# An antibody meets the helices and strands of MecI

Start with a tyrosine. It sits on a helix of MecI, the repressor that regulates methicillin resistance in staphylococci, and offers a binder both an aromatic ring and a hydroxyl.

Here is the target: MLELTNTEQVIMKCIWEIGDNVAVADLLERLKTEYGKEYARTTISVFMSYLRDKGYVTYEKRSHAYVYKPLISEQDYQKELMKRYQKTSFSGSAVEFIRAYLDSQELTAEDLEAIRELVEKKQQEVK

And here is our starting antibody Fv: VH: EVQLVESGGGLVQPGGSLRLSCAASEITLSGAFLRWVRQAPGKGLEWVSDIDPFGDTYYADSVKGRFSISRDNSKNTMYLQMSDLRAEDTAVYYCARIIVIDDVIYSVWGQGTTVTVSS VL: DIQMTQSPASLSASVGDRVTISCQASQDIEKFVNWYQHKPGRAPKLLIFDSNNLQTGVPSRFSGSGSGTHFTLTISSLQPEDIATYYCLQEYTYPPTFGGGTKVEIK

Co-folded model of the target and the binder:
Amino acid sequence: MLELTNTEQVIMKCIWEIGDNVAVADLLERLKTEYGKEYARTTISVFMSYLRDKGYVTYEKRSHAYVYKPLISEQDYQKELMKRYQKTSFSGSAVEFIRAYLDSQELTAEDLEAIRELVEKKQQEVK
Amino acid sequence: EVQLVESGGGLVQPGGSLRLSCAASEITLSGAFLRWVRQAPGKGLEWVSDIDPFGDTYYADSVKGRFSISRDNSKNTMYLQMSDLRAEDTAVYYCARIIVIDDVIYSVWGQGTTVTVSS
Amino acid sequence: DIQMTQSPASLSASVGDRVTISCQASQDIEKFVNWYQHKPGRAPKLLIFDSNNLQTGVPSRFSGSGSGTHFTLTISSLQPEDIATYYCLQEYTYPPTFGGGTKVEIK
Repeated sequence: MLELTNTEQVIMKCIWEIGDNVAVADLLERLKTEYGKEYARTTISVFMSYLRDKGYVTYEKRSHAYVYKPLISEQDYQKELMKRYQKTSFSGSAVEFIRAYLDSQELTAEDLEAIRELVEKKQQEVK
Repeated sequence: EVQLVESGGGLVQPGGSLRLSCAASEITLSGAFLRWVRQAPGKGLEWVSDIDPFGDTYYADSVKGRFSISRDNSKNTMYLQMSDLRAEDTAVYYCARIIVIDDVIYSVWGQGTTVTVSS
Repeated sequence: DIQMTQSPASLSASVGDRVTISCQASQDIEKFVNWYQHKPGRAPKLLIFDSNNLQTGVPSRFSGSGSGTHFTLTISSLQPEDIATYYCLQEYTYPPTFGGGTKVEIK
């Protein structure tokens, strides 16, 4: 899975939020309103070609415009991103990655109980 | 160091045809956004045609139906096929390649090739 | 089509002067104006993209501003090498359209 630049991540986030059949106009509007990114059509066309070449999107031309569709799900991307962060920033240690997250958040007691249950569920799977 | 070179300009009679070429070196035209712009004598710059990274083509109304932009990736070259040429098509023709890296727009332009339409 | 009305058509200024060139769009085009410098016999050169972003390698005396319908290019201290014709280009929608140009000379 090829890495995305920061801009490419924001664009893919918008595509995943829209879903299938992403029209350029809807993409541009969402980038503007949700992420404060204003791009001309020529600029977005170039970015979309990069995402196509990296295997993140496919497209079809409909009578008046291109329509885009993600080829890699957001869940699969996030899973790969977490693996990369664990390796590069925490020396491959799952415990150090989890420690950093927990130390960085103000979690409620409900949050912590939910996390504990996730850990227990995972322990049963490791069997 | 010039990365885009236009060629194929010259003198042609009205109604004639020419094919302009824009050859790239040290940069790839494959999948890039490509543009033709012209400047008639004593006039300003005028957009002529684009071909986008997906192969869709766009034309100024003044040339629509007479000009055809294309790209040959195997030769790393863009073309402008001009037919039914008119005196008002007399201009210096520039090609350009447009890319975006980290929200920065970069454009590379050629030095131009001259087309003269005269009887 | 979006018309770009550029003013002045020409100007003459001394080295060191502040020079301002304006471009008026016939409709709201957000920030999608680029500015080009063009010297006869040379390739056009992108100076400013998306209204106010300076291109790599362009001297910091150049700056741009504006949004909506009114845009400016400013040269804070005119230099002899800045003799050229300057063009705005809207990229909001097809067809992209240039302003008529501003010829800048040193007096």

Every structure and binding effect here is a prediction, and nothing has been measured.

Our tyrosine is Tyr50. Target residues carry no prefix, while H: and L: mark the antibody's heavy and light chains, each numbered sequentially. A script picks the swaps, and each design is built on and compared with the best so far, the incumbent.

## The target's loop and strands

We begin with L:phenylalanine 32 to tyrosine. The original ring, in CDR-L1, lies against the loop of Glu38, Tyr39 and Ala40. The swap is predicted to weaken binding sharply. No reliable pose emerges, so we can only guess that the added hydroxyl finds no room or no partner.

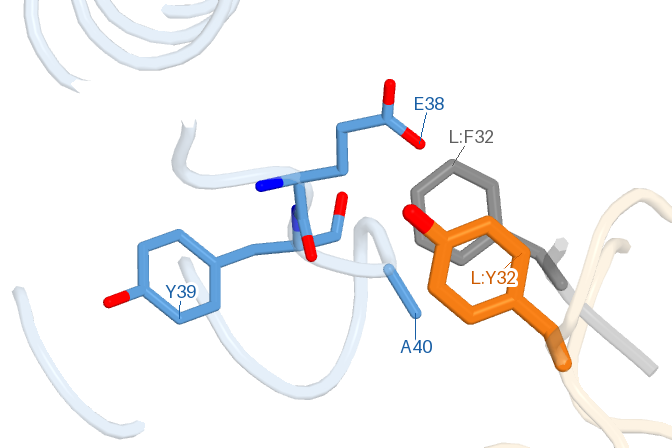
L:phenylalanine 32 to tyrosine beside Glu38, Tyr39 and Ala40, with the old side chain gray, the new one orange and the target blue. Only one of the repeated predictions is pictured each time, with dashes for its possible hydrogen bonds; the discussion ignores those that don't recur across predictions.

Now take H:phenylalanine 54 to leucine, in CDR-H2. This ring nestles between helix residues Met48, Ser49 and Arg52 and strand residues Tyr59, Tyr66 and Tyr68. The modelled interaction suffers. Leucine keeps Arg52, the tyrosines and a backbone hydrogen bond to Tyr66, but loses Met48 and Ser49. It probably underfills the pocket.

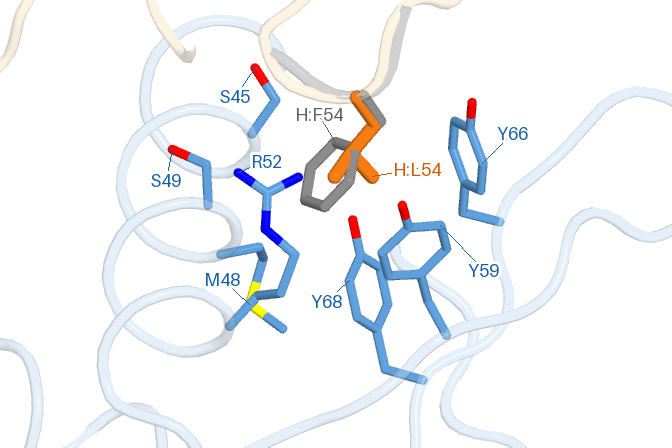
H:phenylalanine 54 to leucine among Met48, Ser49, Arg52, Tyr59, Tyr66 and Tyr68.

In CDR-H3, consider H:aspartate 103 to serine. The aspartate hydrogen-bonds to Thr7 and Tyr39 and forms a salt bridge with Lys37. This binder is expected to underperform the incumbent badly. Its pose is uncertain, but a short, neutral serine plausibly cannot sustain that network.

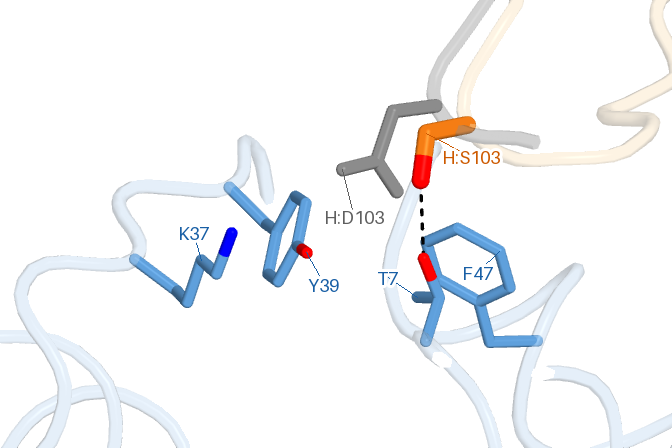
H:aspartate 103 to serine near Thr7, Lys37 and Tyr39.

Back between helix and strands, we try H:phenylalanine 54 to serine, replacing the ring that reaches from Met48 to the tyrosines. According to the prediction, this variant binds far worse than the incumbent. It has no dependable pose. Taken with leucine, the result suggests that the pocket wants nonpolar bulk.

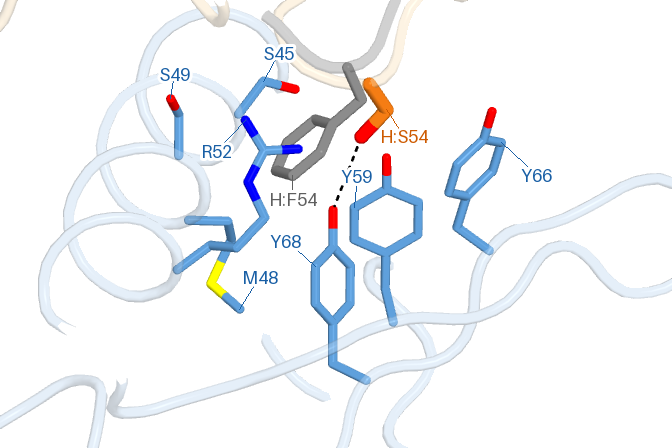
H:phenylalanine 54 to serine facing Met48, Arg52, Tyr59, Tyr66 and Tyr68.

## Around Tyr50

In CDR-H1 comes H:glycine 31 to tyrosine, where the glycine only grazes Ser49 and Arg52. The binder's computed hold is essentially unchanged. Tyrosine brushes those residues and Asp53, and H:Asp56 picks up a hydrogen bond to Tyr66. The ring seems to fit without engaging, and the incumbent stays.

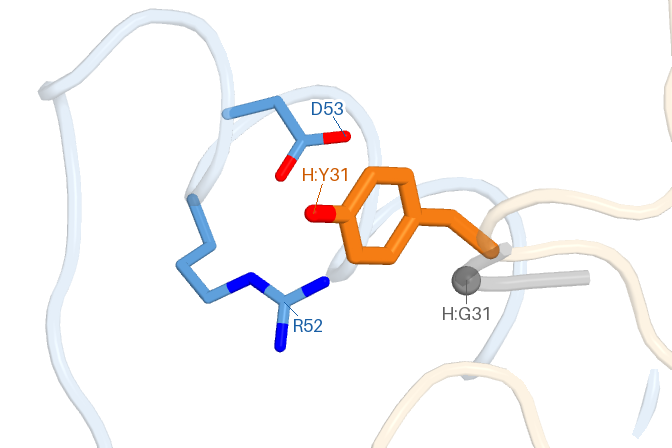
H:glycine 31 to tyrosine beside Arg52 and Asp53.

At that same glycine, just within reach of Ser49 and Arg52, we try H:glycine 31 to asparagine. This swap is predicted to improve binding. Asparagine hydrogen-bonds to Ser49 and Asp53 and rests against Tyr50. An amide can both donate and accept hydrogen bonds, which likely suits this polar stretch. We have a new incumbent.

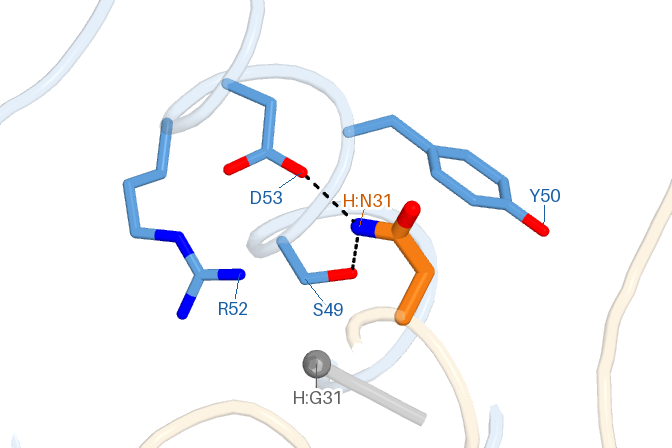
H:glycine 31 to asparagine with Ser49, Tyr50, Arg52 and Asp53.

Next is H:isoleucine 99 to threonine, in CDR-H3, where isoleucine makes only glancing contact with Val46 and Tyr50. The predicted interaction benefits. Threonine hydrogen-bonds to Tyr50, and H:Phe33 now packs against Val46. Threonine probably helps by keeping the branched shape while offering a hydroxyl. We carry it forward alongside H:Asn31.

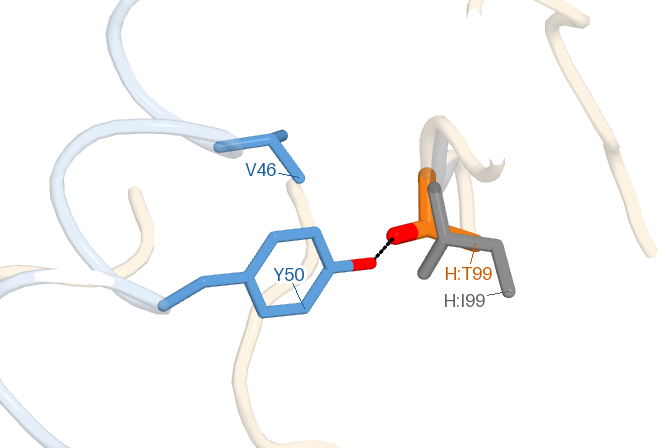
H:isoleucine 99 to threonine near Val46 and Tyr50.

## CDR-H2 and its neighbors

Consider H:aspartate 56 to glutamate. The aspartate lies against Lys61 and forms a salt bridge with it. The resulting binder is expected to roughly match the incumbent. Glutamate keeps the bridge and also touches Tyr66, so the extra length apparently changes little. Aspartate stays.

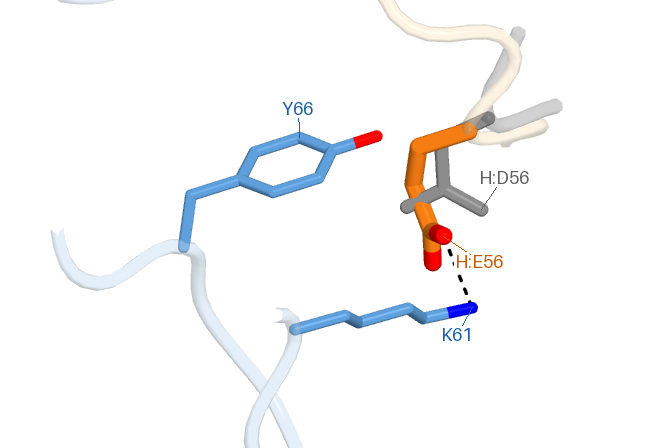
H:aspartate 56 to glutamate beside Lys61 and Tyr66.

Now H:proline 53 to arginine. Proline sits against Ser45, Val46 and Ser49, with a backbone hydrogen bond to Arg52. The prediction has this variant binding far worse than the incumbent. With no trustworthy pose, we can only infer that a long, charged side chain crowds the helix, or that the loop needs proline's rigidity.

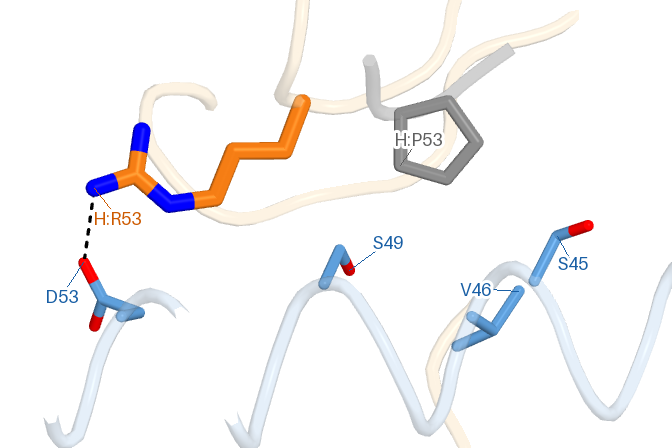
H:proline 53 to arginine facing Ser45, Val46, Ser49 and Asp53.

Here several swaps arrive together: H:proline 53 to phenylalanine, H:phenylalanine 54 to tyrosine, H:aspartate 56 to arginine and H:valine 100 to leucine. The originals contact, respectively, the helix around Ser45, the Met48 pocket, Lys61, and Thr43 and Phe47, with the valine also making a backbone hydrogen bond to Tyr50. The predicted hold loosens drastically, and no convincing pose remains. Every side chain grows, and a positive charge replaces the partner of Lys61. Crowding and repulsion are both plausible, but we cannot blame any single swap.

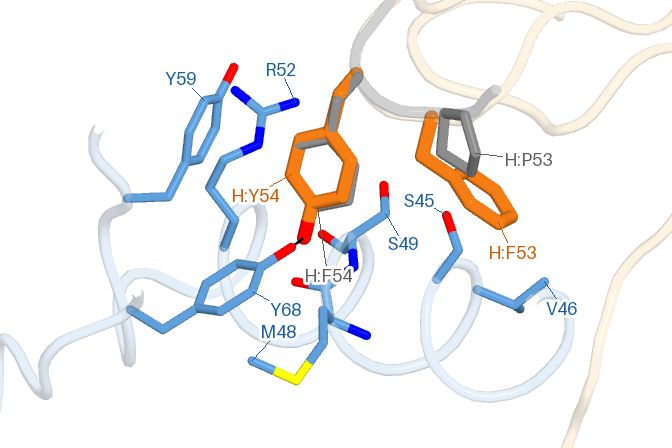
H:proline 53 to phenylalanine and H:phenylalanine 54 to tyrosine near Ser45, Val46, Met48, Arg52, Tyr59 and Tyr68.

## Where both chains meet the target

This design combines H:asparagine 31 to glutamine, H:threonine 99 to methionine, L:phenylalanine 32 to glutamine and L:tyrosine 94 to leucine. The asparagine hydrogen-bonds to Ser49 and Asp53, and the threonine to Tyr50. The phenylalanine covers Glu38 through Ala40, while the tyrosine, in CDR-L3, skims Thr42. Together, the swaps are predicted to weaken binding.

H:Gln31 still bonds to Ser49 and Asp53, and L:Leu94 meets Arg41. But H:Met99 merely rests on Tyr50, L:Gln32 keeps only Ala40, and H:Phe33 slips off Ser45 and Val46. Those losses may explain the decline, though we cannot separate them.

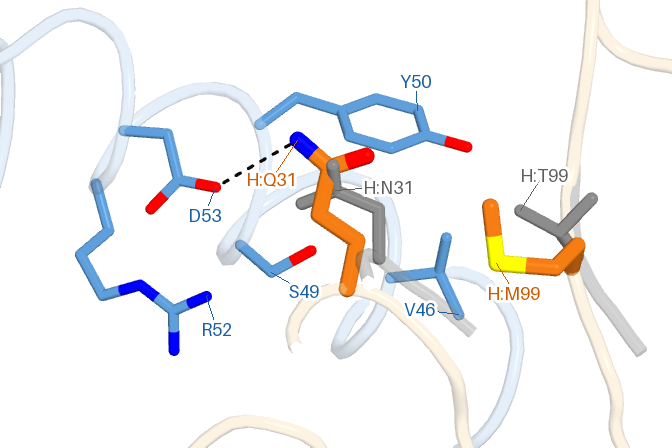
H:asparagine 31 to glutamine and H:threonine 99 to methionine near Val46, Ser49, Tyr50 and Asp53.

In CDR-L1, take L:lysine 31 to arginine, where lysine leans on Glu38. The computed interaction is largely unaffected. Arginine forms a salt bridge with Glu38 and a hydrogen bond to its backbone. Perhaps water competes well for these partners, as the contacts alone don't explain the tie. Lysine stays.

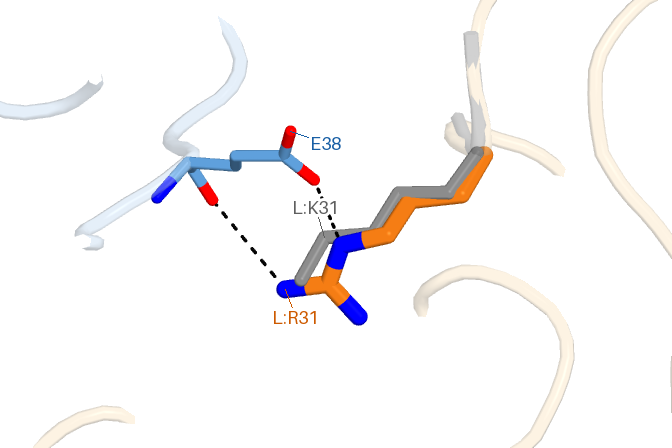
L:lysine 31 to arginine beside Glu38.

Now we combine H:phenylalanine 33 to serine, H:aspartate 56 to glutamate, H:tyrosine 58 to phenylalanine and L:phenylalanine 32 to leucine. H:Phe33 packs against Thr42, Ser45 and Val46, and H:Asp56 pairs with Lys61. H:Tyr58 has no lasting target contact, and L:Phe32 lies along Glu38 through Ala40. This binder is predicted to outbind the incumbent, and all its swaps go forward.

H:Ser33 hydrogen-bonds to the backbone of Thr42, and H:Ile98 now packs on that residue. H:Glu56 touches Tyr66 and switches its salt bridge to Arg41, which also pairs with H:Asp52 and is grazed by H:Phe58. L:Leu32 keeps only Tyr39. Meanwhile, H:Pro53 leaves Val46, and H:Asp103 loses its bonds to Lys37 and Tyr39.

Removing the ring at H:33 may let the acids close around Arg41. Still, no swap earns individual credit, and the glutamate alone made little difference earlier.

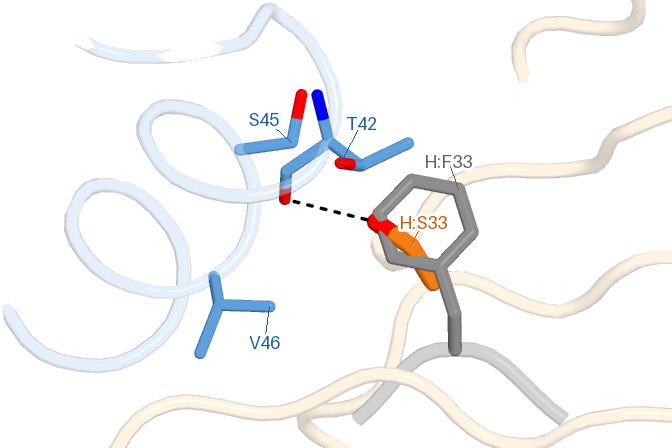
H:phenylalanine 33 to serine against Thr42, Ser45 and Val46.

## The pocket and the rim

In this setting we revisit H:phenylalanine 54 to leucine, with the ring still among Met48, Ser49, Arg52 and the strand tyrosines. According to the prediction, the variant binds worse than the incumbent. Leucine gains backbone hydrogen bonds to Tyr59 and Tyr66 but again misses Met48. H:Asp52 also loses its bridge to Arg41, and H:Ile98 leaves Thr42. The ring may both fill the pocket and position its neighbors.

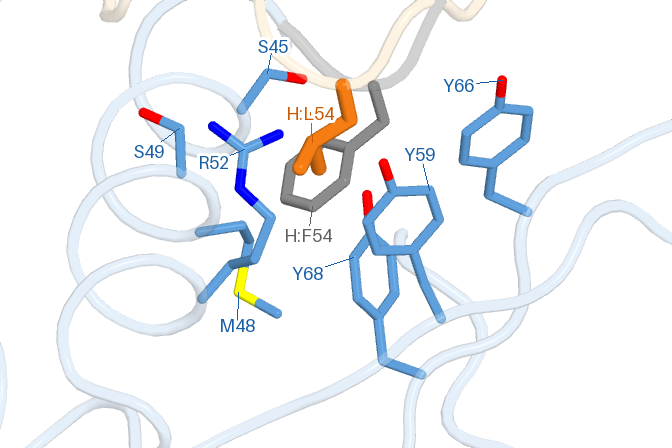
H:phenylalanine 54 to leucine surrounded by Met48, Ser49, Arg52, Tyr59, Tyr66 and Tyr68.

Then comes L:glutamate 30 to lysine. The glutamate forms a salt bridge with Lys32 but also sits near the like charge of Glu38. The modelled hold is about the same. Lysine rests against Glu38 and now has Lys32 as its like-charged neighbor. Either charge seems to face a compromise, and glutamate stays.

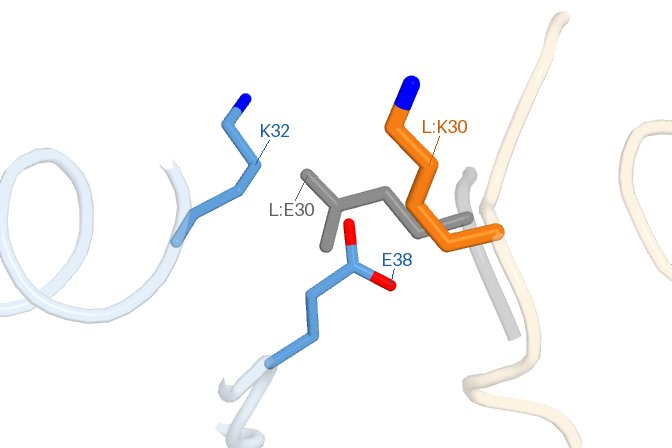
L:glutamate 30 to lysine between Lys32 and Glu38.

Returning to CDR-H3, we try H:aspartate 103 to threonine. By now the aspartate only hydrogen-bonds to Thr7. The swap has no clear effect on predicted binding. Threonine makes no stable contact, and aspartate stays. Why was serine so costly? Perhaps the aspartate mattered more while it also held Lys37 and Tyr39, though both the replacement and its surroundings differ.

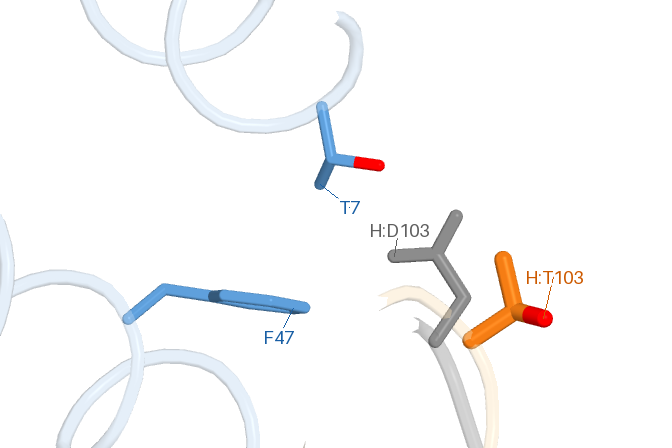
H:aspartate 103 to threonine near Thr7 and Phe47.

## What MecI asks of a binder

The best design carries H:Asn31, H:Ser33, H:Glu56, H:Phe58, H:Thr99 and L:Leu32. It is predicted to bind far better than the start, with a confidently modelled interface.

Here is its sequence: VH: EVQLVESGGGLVQPGGSLRLSCAASEITLSNASLRWVRQAPGKGLEWVSDIDPFGETFYADSVKGRFSISRDNSKNTMYLQMSDLRAEDTAVYYCARITVIDDVIYSVWGQGTTVTVSS VL: DIQMTQSPASLSASVGDRVTISCQASQDIEKLVNWYQHKPGRAPKLLIFDSNNLQTGVPSRFSGSGSGTHFTLTISSLQPEDIATYYCLQEYTYPPTFGGGTKVEIK

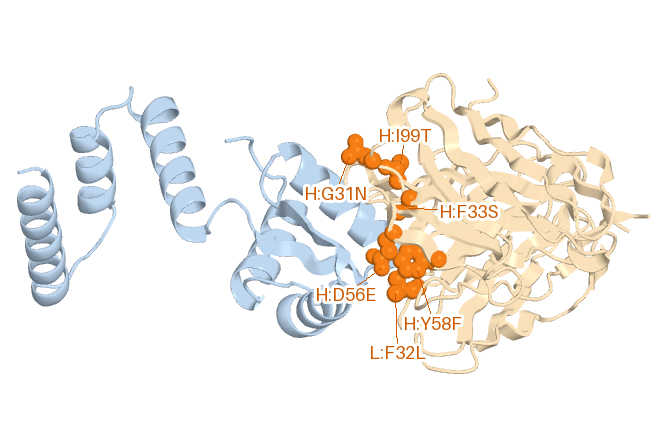
The final complex, with the target pale blue, the binder pale orange and the changed side chains as orange spheres.

The predictions favor phenylalanine at H:54, filling the pocket between Met48 and the strand tyrosines, with compact proline beside it. Around Tyr50 they favor modest polar side chains: asparagine at H:31, reaching Ser49 and Asp53, and threonine at H:99. H:Val100 covers Thr43, Val46 and Phe47 throughout the best design's helix contact, though it is never tested alone.

Near Arg41 and Thr42, they favor a small residue at H:33 with acids at H:52 and H:56, an arrangement supported only as a package. Both successive choices at L:32, phenylalanine and leucine, are nonpolar. The rim is more forgiving, tolerating either charge at L:30, either lysine or arginine at L:31 and, in the final setting, threonine at H:103.

The predictions argue against shrinking H:54, putting arginine at H:53, adding a hydroxyl to the ring at L:32, or trading H:Asp103 for serine while it still holds Lys37 and Tyr39.